# Mutating a minibinder against a bacterial anti-sigma factor antagonist

The target was a bacterial anti-sigma factor antagonist.

Target sequence: MNVQERTYDDIVLIKLDIDRATIKDAEQLKKIFYAKIEQGFKKVIIDLSKVDFIDSTFLGVLVSALKRTINQGGDLKLVGLRQNVRAMFELTRLHRVFEVYTDNNSAINSFK

Starting binder sequence: DFILLQVFILFLLLSKDEEQMKKAFEFYEEFMKSGDPEKSVREMIKKAAEVTGVSEEEIKKRLN

Modelled complex:
């Protein structure tokens, strides 16, 4: 799985450079996420702007990551829900649970 | 099909710790293999209630 990581002060942005996110990608994202939590990051952005499809397992990992981040006094926000992915979030009502932004700057500024 | 996914996500949202979320994944995988979608949904709601302590009535209410 191709992943790009960037930091902005105390915010970590994890961009998934893949078009389909499945169980193998979910396991790798989970490892990257936990490593950032152990490094002390509490403000996480996951950029899905290149992702055309997610399966149910990947969706579950996103929910688990959100809950872990909140339990540590932080937050997890999303960038770039493309049409097929957005439909999955609407089906599961997760559009009401996650803060979703159209671009990285908006998500970064939401923490300020 | 979609209802089972919705119950799975709600189960995760109601979970209080990593152990409860792990059970949500395990039961979802189990019930996805069933050939009886209505039974799978009923069983998943039952397991969500047992594990999280949230009543089946409250879970059904939140799914609407």
């Amino acid at each position: 799985m191709n992943v790009q990581e960037r930091t902005y002060d105390d915010i970590v942005l994890i961009k998934l450079d893949i078009d389909r996110a499945t169980i193998k990608d979910a396991e790798q994202l989970k490892k990257i996420f936990y490593a950032k939590i152990e490094q002390g990051f509490k403000k996480v952005i996951i950029d899905l702007s290149k992702v055309d499809f997610i399966d149910s397992t990947f969706l579950g990992v996103l929910v688990s990551a959100l809950k872990r981040t909140i339990n540590q006094g932080g937050d997890l926000k999303l960038v770039g829900l493309r049409q097929n992915v957005r439909a999955m979030f609407e089906l599961t009502r997760l559009h009401r649970v996650f803060e979703v932004y159209t671009d990285n700057n908006s998500a970064i500024n939401s923490f300020k | 099909d979609f209802i089972l996914l919705q119950v799975f996500i709600l189960f995760l949202l109601l979970s209080k710790d990593e152990e409860q979320m792990k059970k949500a994944f395990e039961f979802y995988e189990e019930f996805m293999k069933s050939g009886d979608p209505e039974k799978s949904v009923r069983e998943m709601i039952k397991k969500a209630a047992e594990v999280t302590g949230v009543s089946e009535e409250e879970i059904k209410k939140r799914l609407n």

All structures and effects on binding were computed from models of the interface, not measured.

## 1. F8N, L13V and R62D

With F8N, L13V and R62D, the binder was predicted to grip the target far worse. In the parent (the best design so far), F8 lay against target G60, L13 against target V63 and V97, and the R62 backbone hydrogen-bonded to target R93. The variant could not be placed reliably, perhaps because it offered less nonpolar surface.

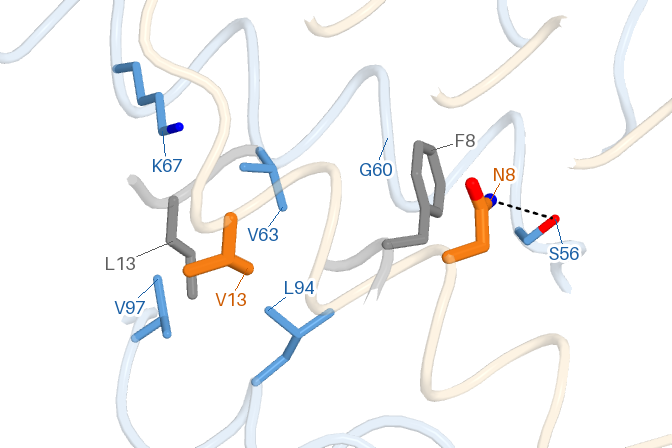
L13V and F8N (old side chains gray, new orange) beside target S56, G60, V63, K67, L94 and V97 (blue). These views use one predicted model apiece and draw its polar contacts as dashes; some don't hold up in repeat predictions, and the text doesn't count them.

## 2. M21E and E26K

When M21E and E26K were introduced, predicted affinity rose sharply. M21 had rested against target S64 and K67; glutamate hydrogen-bonded to the serine and formed a salt bridge with the lysine. The binder's L12 backbone also gained a hydrogen bond to that lysine. Position 26 made no lasting contact before or after, so charge pairing at 21 was the likelier cause, although neither mutation was tested alone. This variant became the parent.

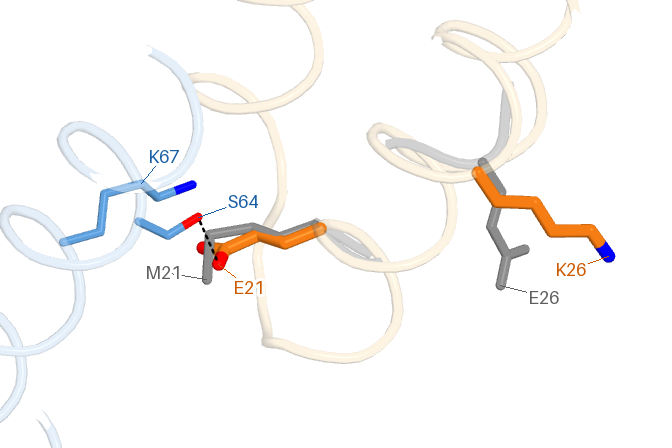
M21E and E26K, shown with target S64 and K67.

## 3. F25I and Y28W

Against the parent, the F25I and Y28W variant was modelled as much weaker. F25 had covered target T57, G60 and V61, while Y28 hydrogen-bonded to target S56. No dependable binding mode emerged. Glycine leaves a shallow hollow on a helix, which a flat ring may fill better than branched isoleucine.

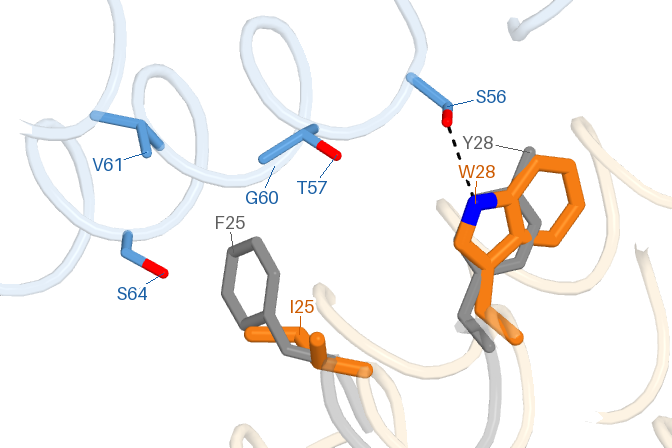
F25I and Y28W near target S56, T57, G60, V61 and S64.

## 4. I9Y and L13Y

Computed binding strength for the I9Y and L13Y variant was far lower than for the parent. I9 had nestled among target L59, T92 and L94, with L13 beside target V63. The new complex was uncertain, but two bulky, hydroxyl-bearing rings on the binder's first helix plausibly crowded this largely nonpolar patch.

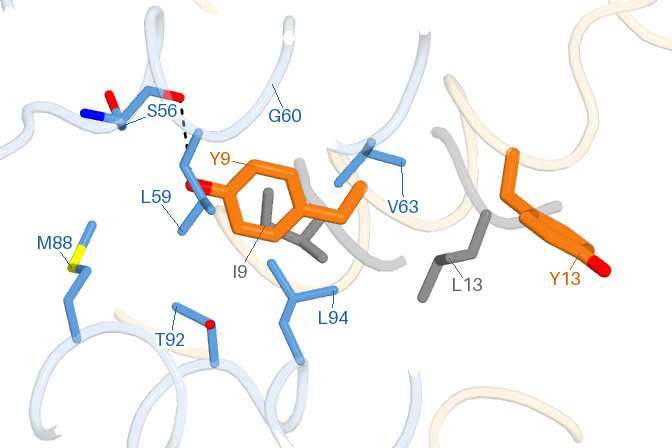
I9Y and L13Y near target L59, V63, T92 and L94.

## 5. L13H, F25V and N64R

The predicted outcome of L13H, F25V and N64R was a large loss of binding. The mutations altered residues that had met target V63, the surface around target G60, and target R93, respectively. No reliable arrangement was found, so poorer nonpolar packing at 13 and 25 remained only an inference.

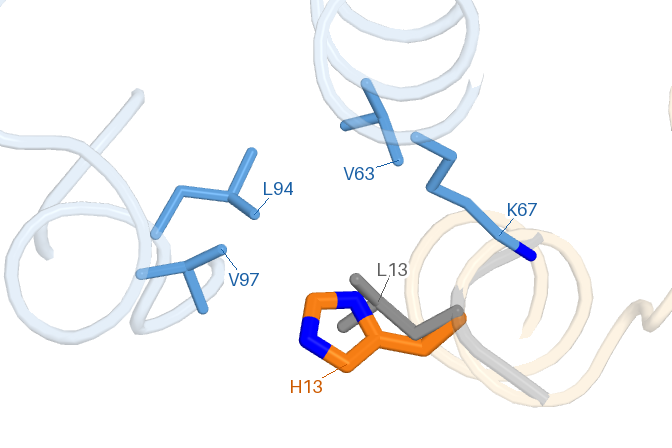
L13H, overlaid on the parent's pose, with target V63, K67, L94 and V97.

## 6. S15Q, F25N and L63R

The binder received S15Q, F25N and L63R, and predicted binding declined steeply. In the parent, the backbone of loop residue S15 hydrogen-bonded to target K67, and L63 only grazed target R93. The variant's placement was unresolved; replacing the F25 ring with a small amide may have contributed.

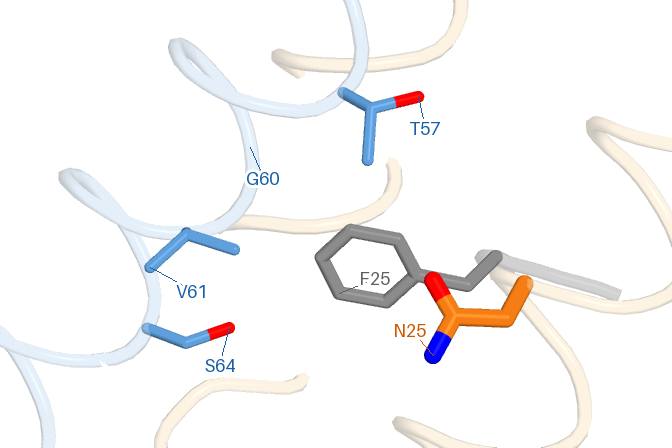
F25N, overlaid on the parent's pose, with target T57, G60, V61 and S64.

## 7. F2M, F8M and E21R

With F2M, F8M and E21R, the modelled grip was far worse. The rings of F2 and F8 had lain against target L91 and G60, respectively, and E21 had paired with target K67. Arginine would be expected to repel that lysine, but no trustworthy structure was obtained to show it.

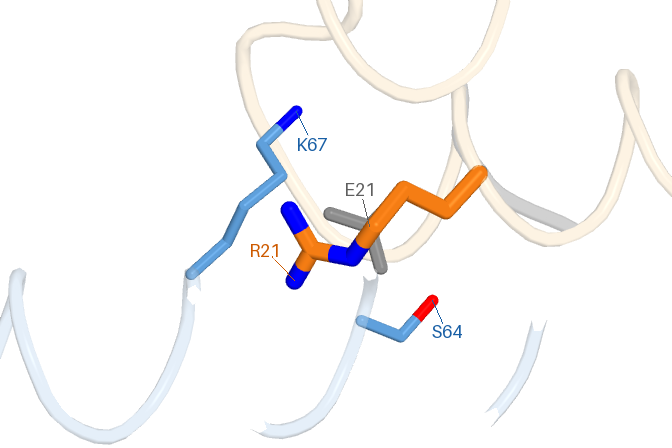
E21R, overlaid on the parent's pose, with target S64 and K67.

## 8. F25N and R62G

When F25N and R62G were introduced, predicted affinity fell. Glycine preserved the hydrogen bond to target R93, which used only the binder's backbone. N25, however, gave up the ring's contacts with target T57, G60 and V61, making it the more probable source of the loss.

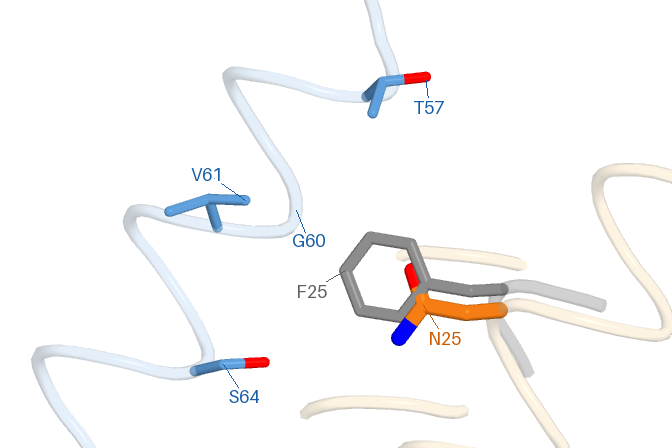
F25N beside target T57, G60, V61 and S64.

## 9. L14E, F25S and Y28T

Compared with the parent, the L14E, F25S and Y28T variant was predicted to bind much more weakly. None of the new residues held a steady contact. L14 had merely brushed target K67, so losing the second helix's aromatic contacts, from target S56 to V61, probably mattered more. Other contacts shifted too, and binder E18 lost its hydrogen bond to target Y34.

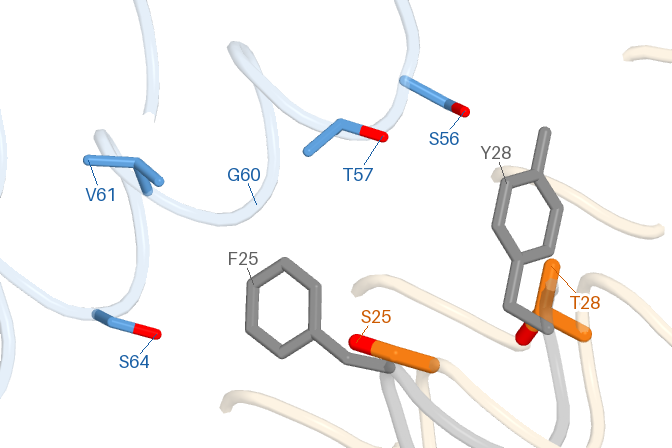
F25S and Y28T near target S56, T57, G60, V61 and S64.

## 10. F2I and L13D

Modelled binding strength for the F2I and L13D variant was far below the parent's. F2 had leaned on target L91, and L13 on target V63. The variant had no well-defined placement; one possible reason was the cost of removing water from a carboxylate beside nonpolar residues.

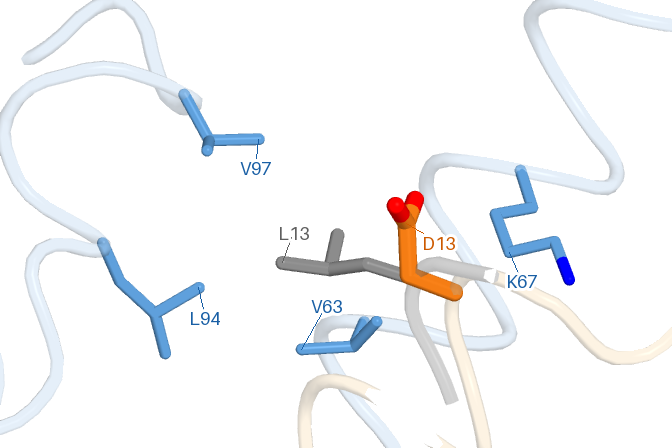
L13D near target V63, K67, L94 and V97.

## 11. L5G and L13E

The computed result of L5G and L13E was a large loss of engagement. L5 had contacted target S56, M88 and T92, whereas glycine only skimmed the serine. E13 made just glancing contacts around target V63, which binder L12 also stopped packing against. Both mutations appeared to erode the first helix's hydrophobic face.

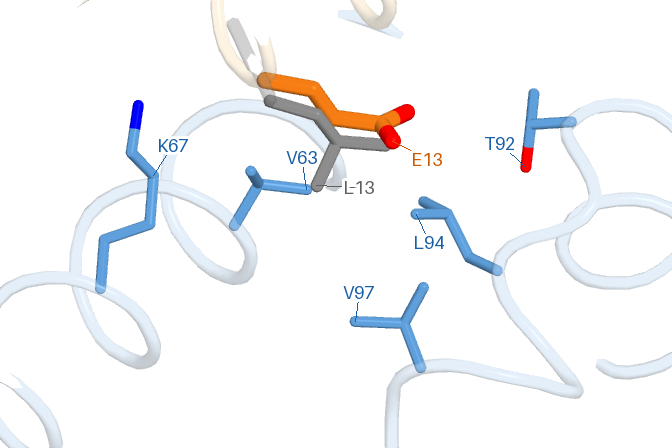
L13E near target V63, K67, T92, L94 and V97.

## 12. Y28D, M32A and N64Q

The binder received Y28D, M32A and N64Q, and predicted binding improved. Aspartate kept the hydrogen bond to target S56 without tyrosine's packing, and binder F8 now settled against that serine, perhaps using the vacated space. Position 32 had no steady contact either way, and Q64 retained the backbone bond to target R93. Binder L13 lost its backbone bond to target K67. No single mutation could be credited, and all three passed into the new parent.

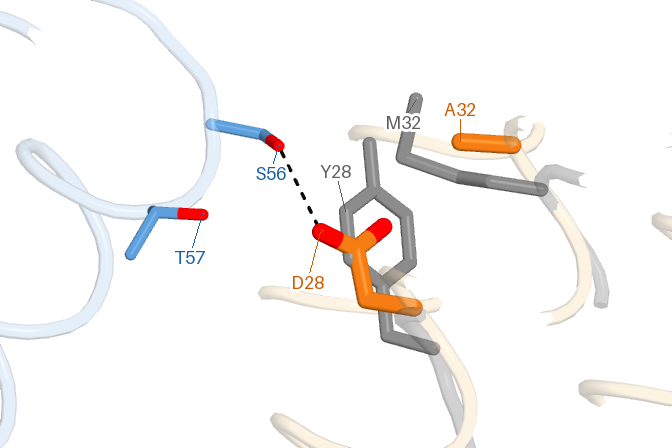
Y28D and M32A, shown with target S56 and T57.

## 13. E21M, F25Y and Q64N

With E21M, F25Y and Q64N, the binder was expected to grip far worse. The first mutation removed the carboxylate that had engaged target S64 and K67, the second added a hydroxyl to the ring over target G60, and the third restored the original terminal residue. The model was too uncertain to show the new contacts.

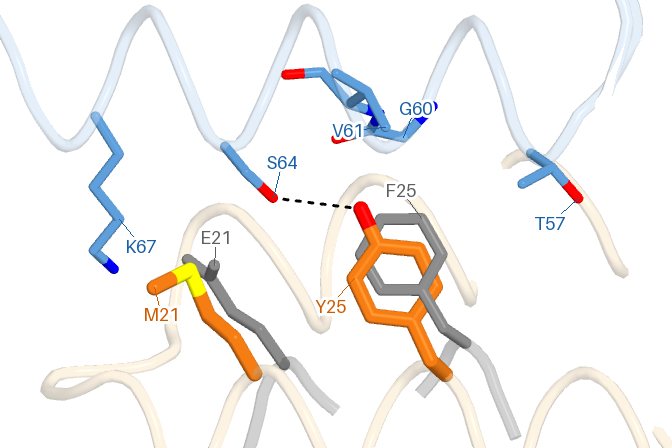
F25Y and E21M near target T57, G60, V61, S64 and K67.

## 14. E21M, F25H and K61E

When E21M, F25H and K61E were introduced, computed affinity fell sharply. Methionine touched target S64 and K67 without glutamate's polar bonds. Histidine stayed on target G60 and V61 and hydrogen-bonded to target S64, but left target T57. Binder position 61 made no steady contact. The new bond apparently could not offset the lost salt bridge and packing.

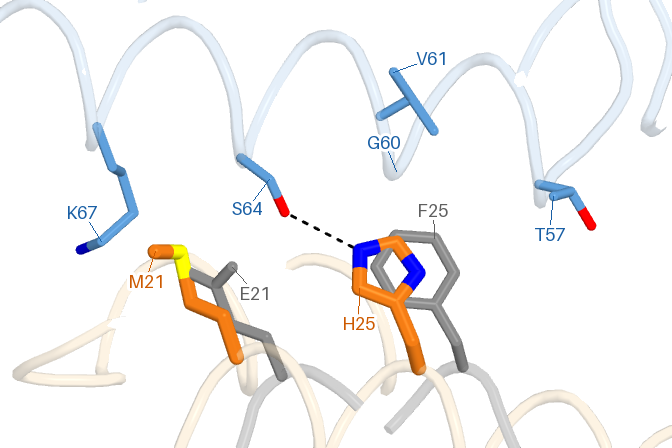
F25H and E21M near target T57, G60, V61, S64 and K67.

## 15. S15F and E18A

Against the parent, the S15F and E18A variant was modelled as far weaker. E18 had hydrogen-bonded to target Y34 and formed a salt bridge with target R68, neither possible for a methyl side chain. Phenylalanine may also have disturbed the loop that bonded to target K67, though no reliable structure showed this.

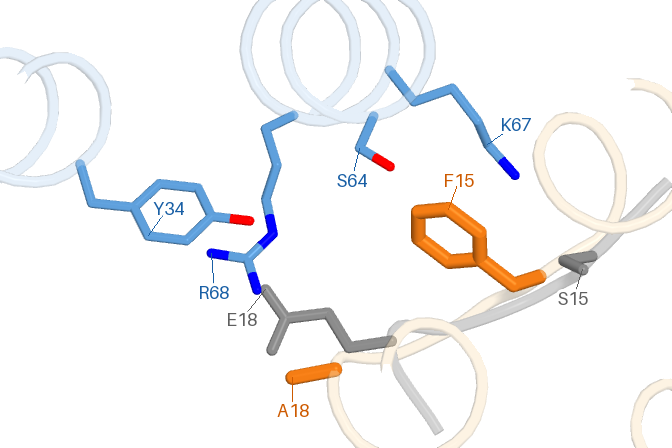
S15F and E18A near target Y34, S64, K67 and R68.

## 16. F2I and F25I

Predicted binding strength for the F2I and F25I variant was much lower than for the parent. I2 still reached target L91, but I25 no longer held target T57, G60 or V61. The contrast suggested that hydrophobicity alone was insufficient at 25, where shape and reach also counted.

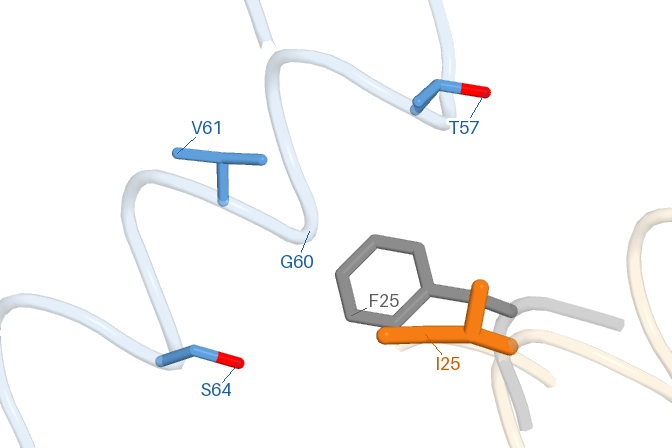
F25I beside target T57, G60, V61 and S64.

## 17. L5F, E21D and D28A

The predicted outcome of L5F, E21D and D28A was a loss of binding. F5 added contacts with target L59 and M88, and D21 kept the bonds to target S64 and K67. However, A28 gave up the hydrogen bond to target S56, and binder L12 left target V63. These losses may have outweighed the extra packing.

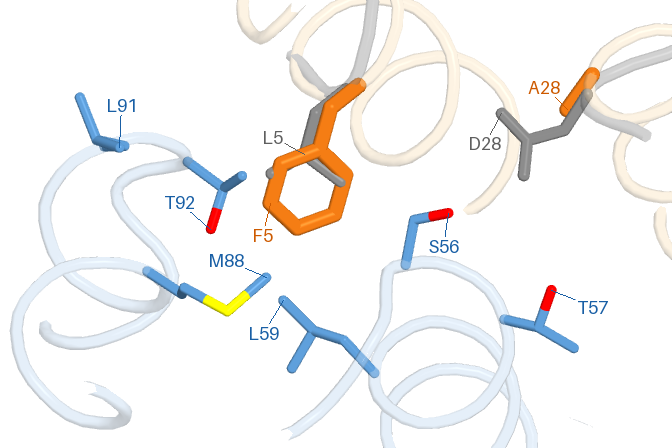
L5F and D28A near target S56, T57, L59, M88, L91 and T92.

## What the predictions favored

The best design was variant 12, carrying M21E, E26K, Y28D, M32A and N64Q. Its interface was confidently modelled, and it was predicted to bind far better than the start.

Final binder sequence: DFILLQVFILFLLLSKDEEQEKKAFKFDEEFAKSGDPEKSVREMIKKAAEVTGVSEEEIKKRLQ

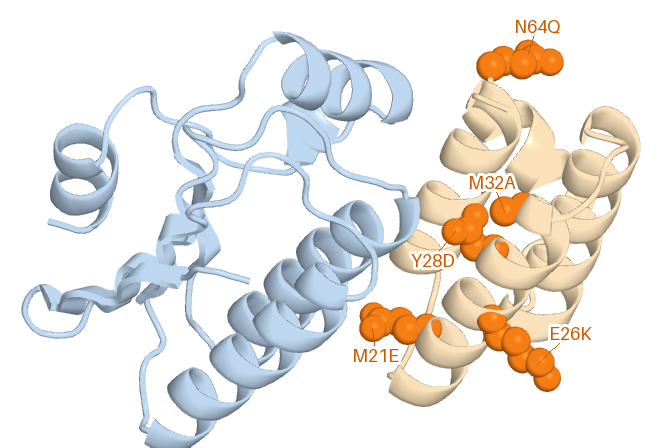
The final complex, with the target pale blue, the binder pale orange and side chains differing from the start as orange spheres.

Every variant combined mutations, so preferences at single positions remained inferences. The predictions favored a hydrophobic first helix (F2, L5, F8, I9, L12 and L13) spread across target L59, G60, V63, L91, T92 and L94. On the second helix they favored phenylalanine at 25, over target T57, G60 and V61; every variant replacing it fared worse.

Around this core they favored acidic side chains: E18 for target Y34 and R68, E21 for target S64 and K67, and D28 for target S56. Binder positions 15 and 64 engaged target K67 and R93 through the backbone.

They disfavored polar or bulky replacements at 9 and 13, stripping nonpolar surface from the first helix, and removing or reversing the negative charges facing target K67 and R68.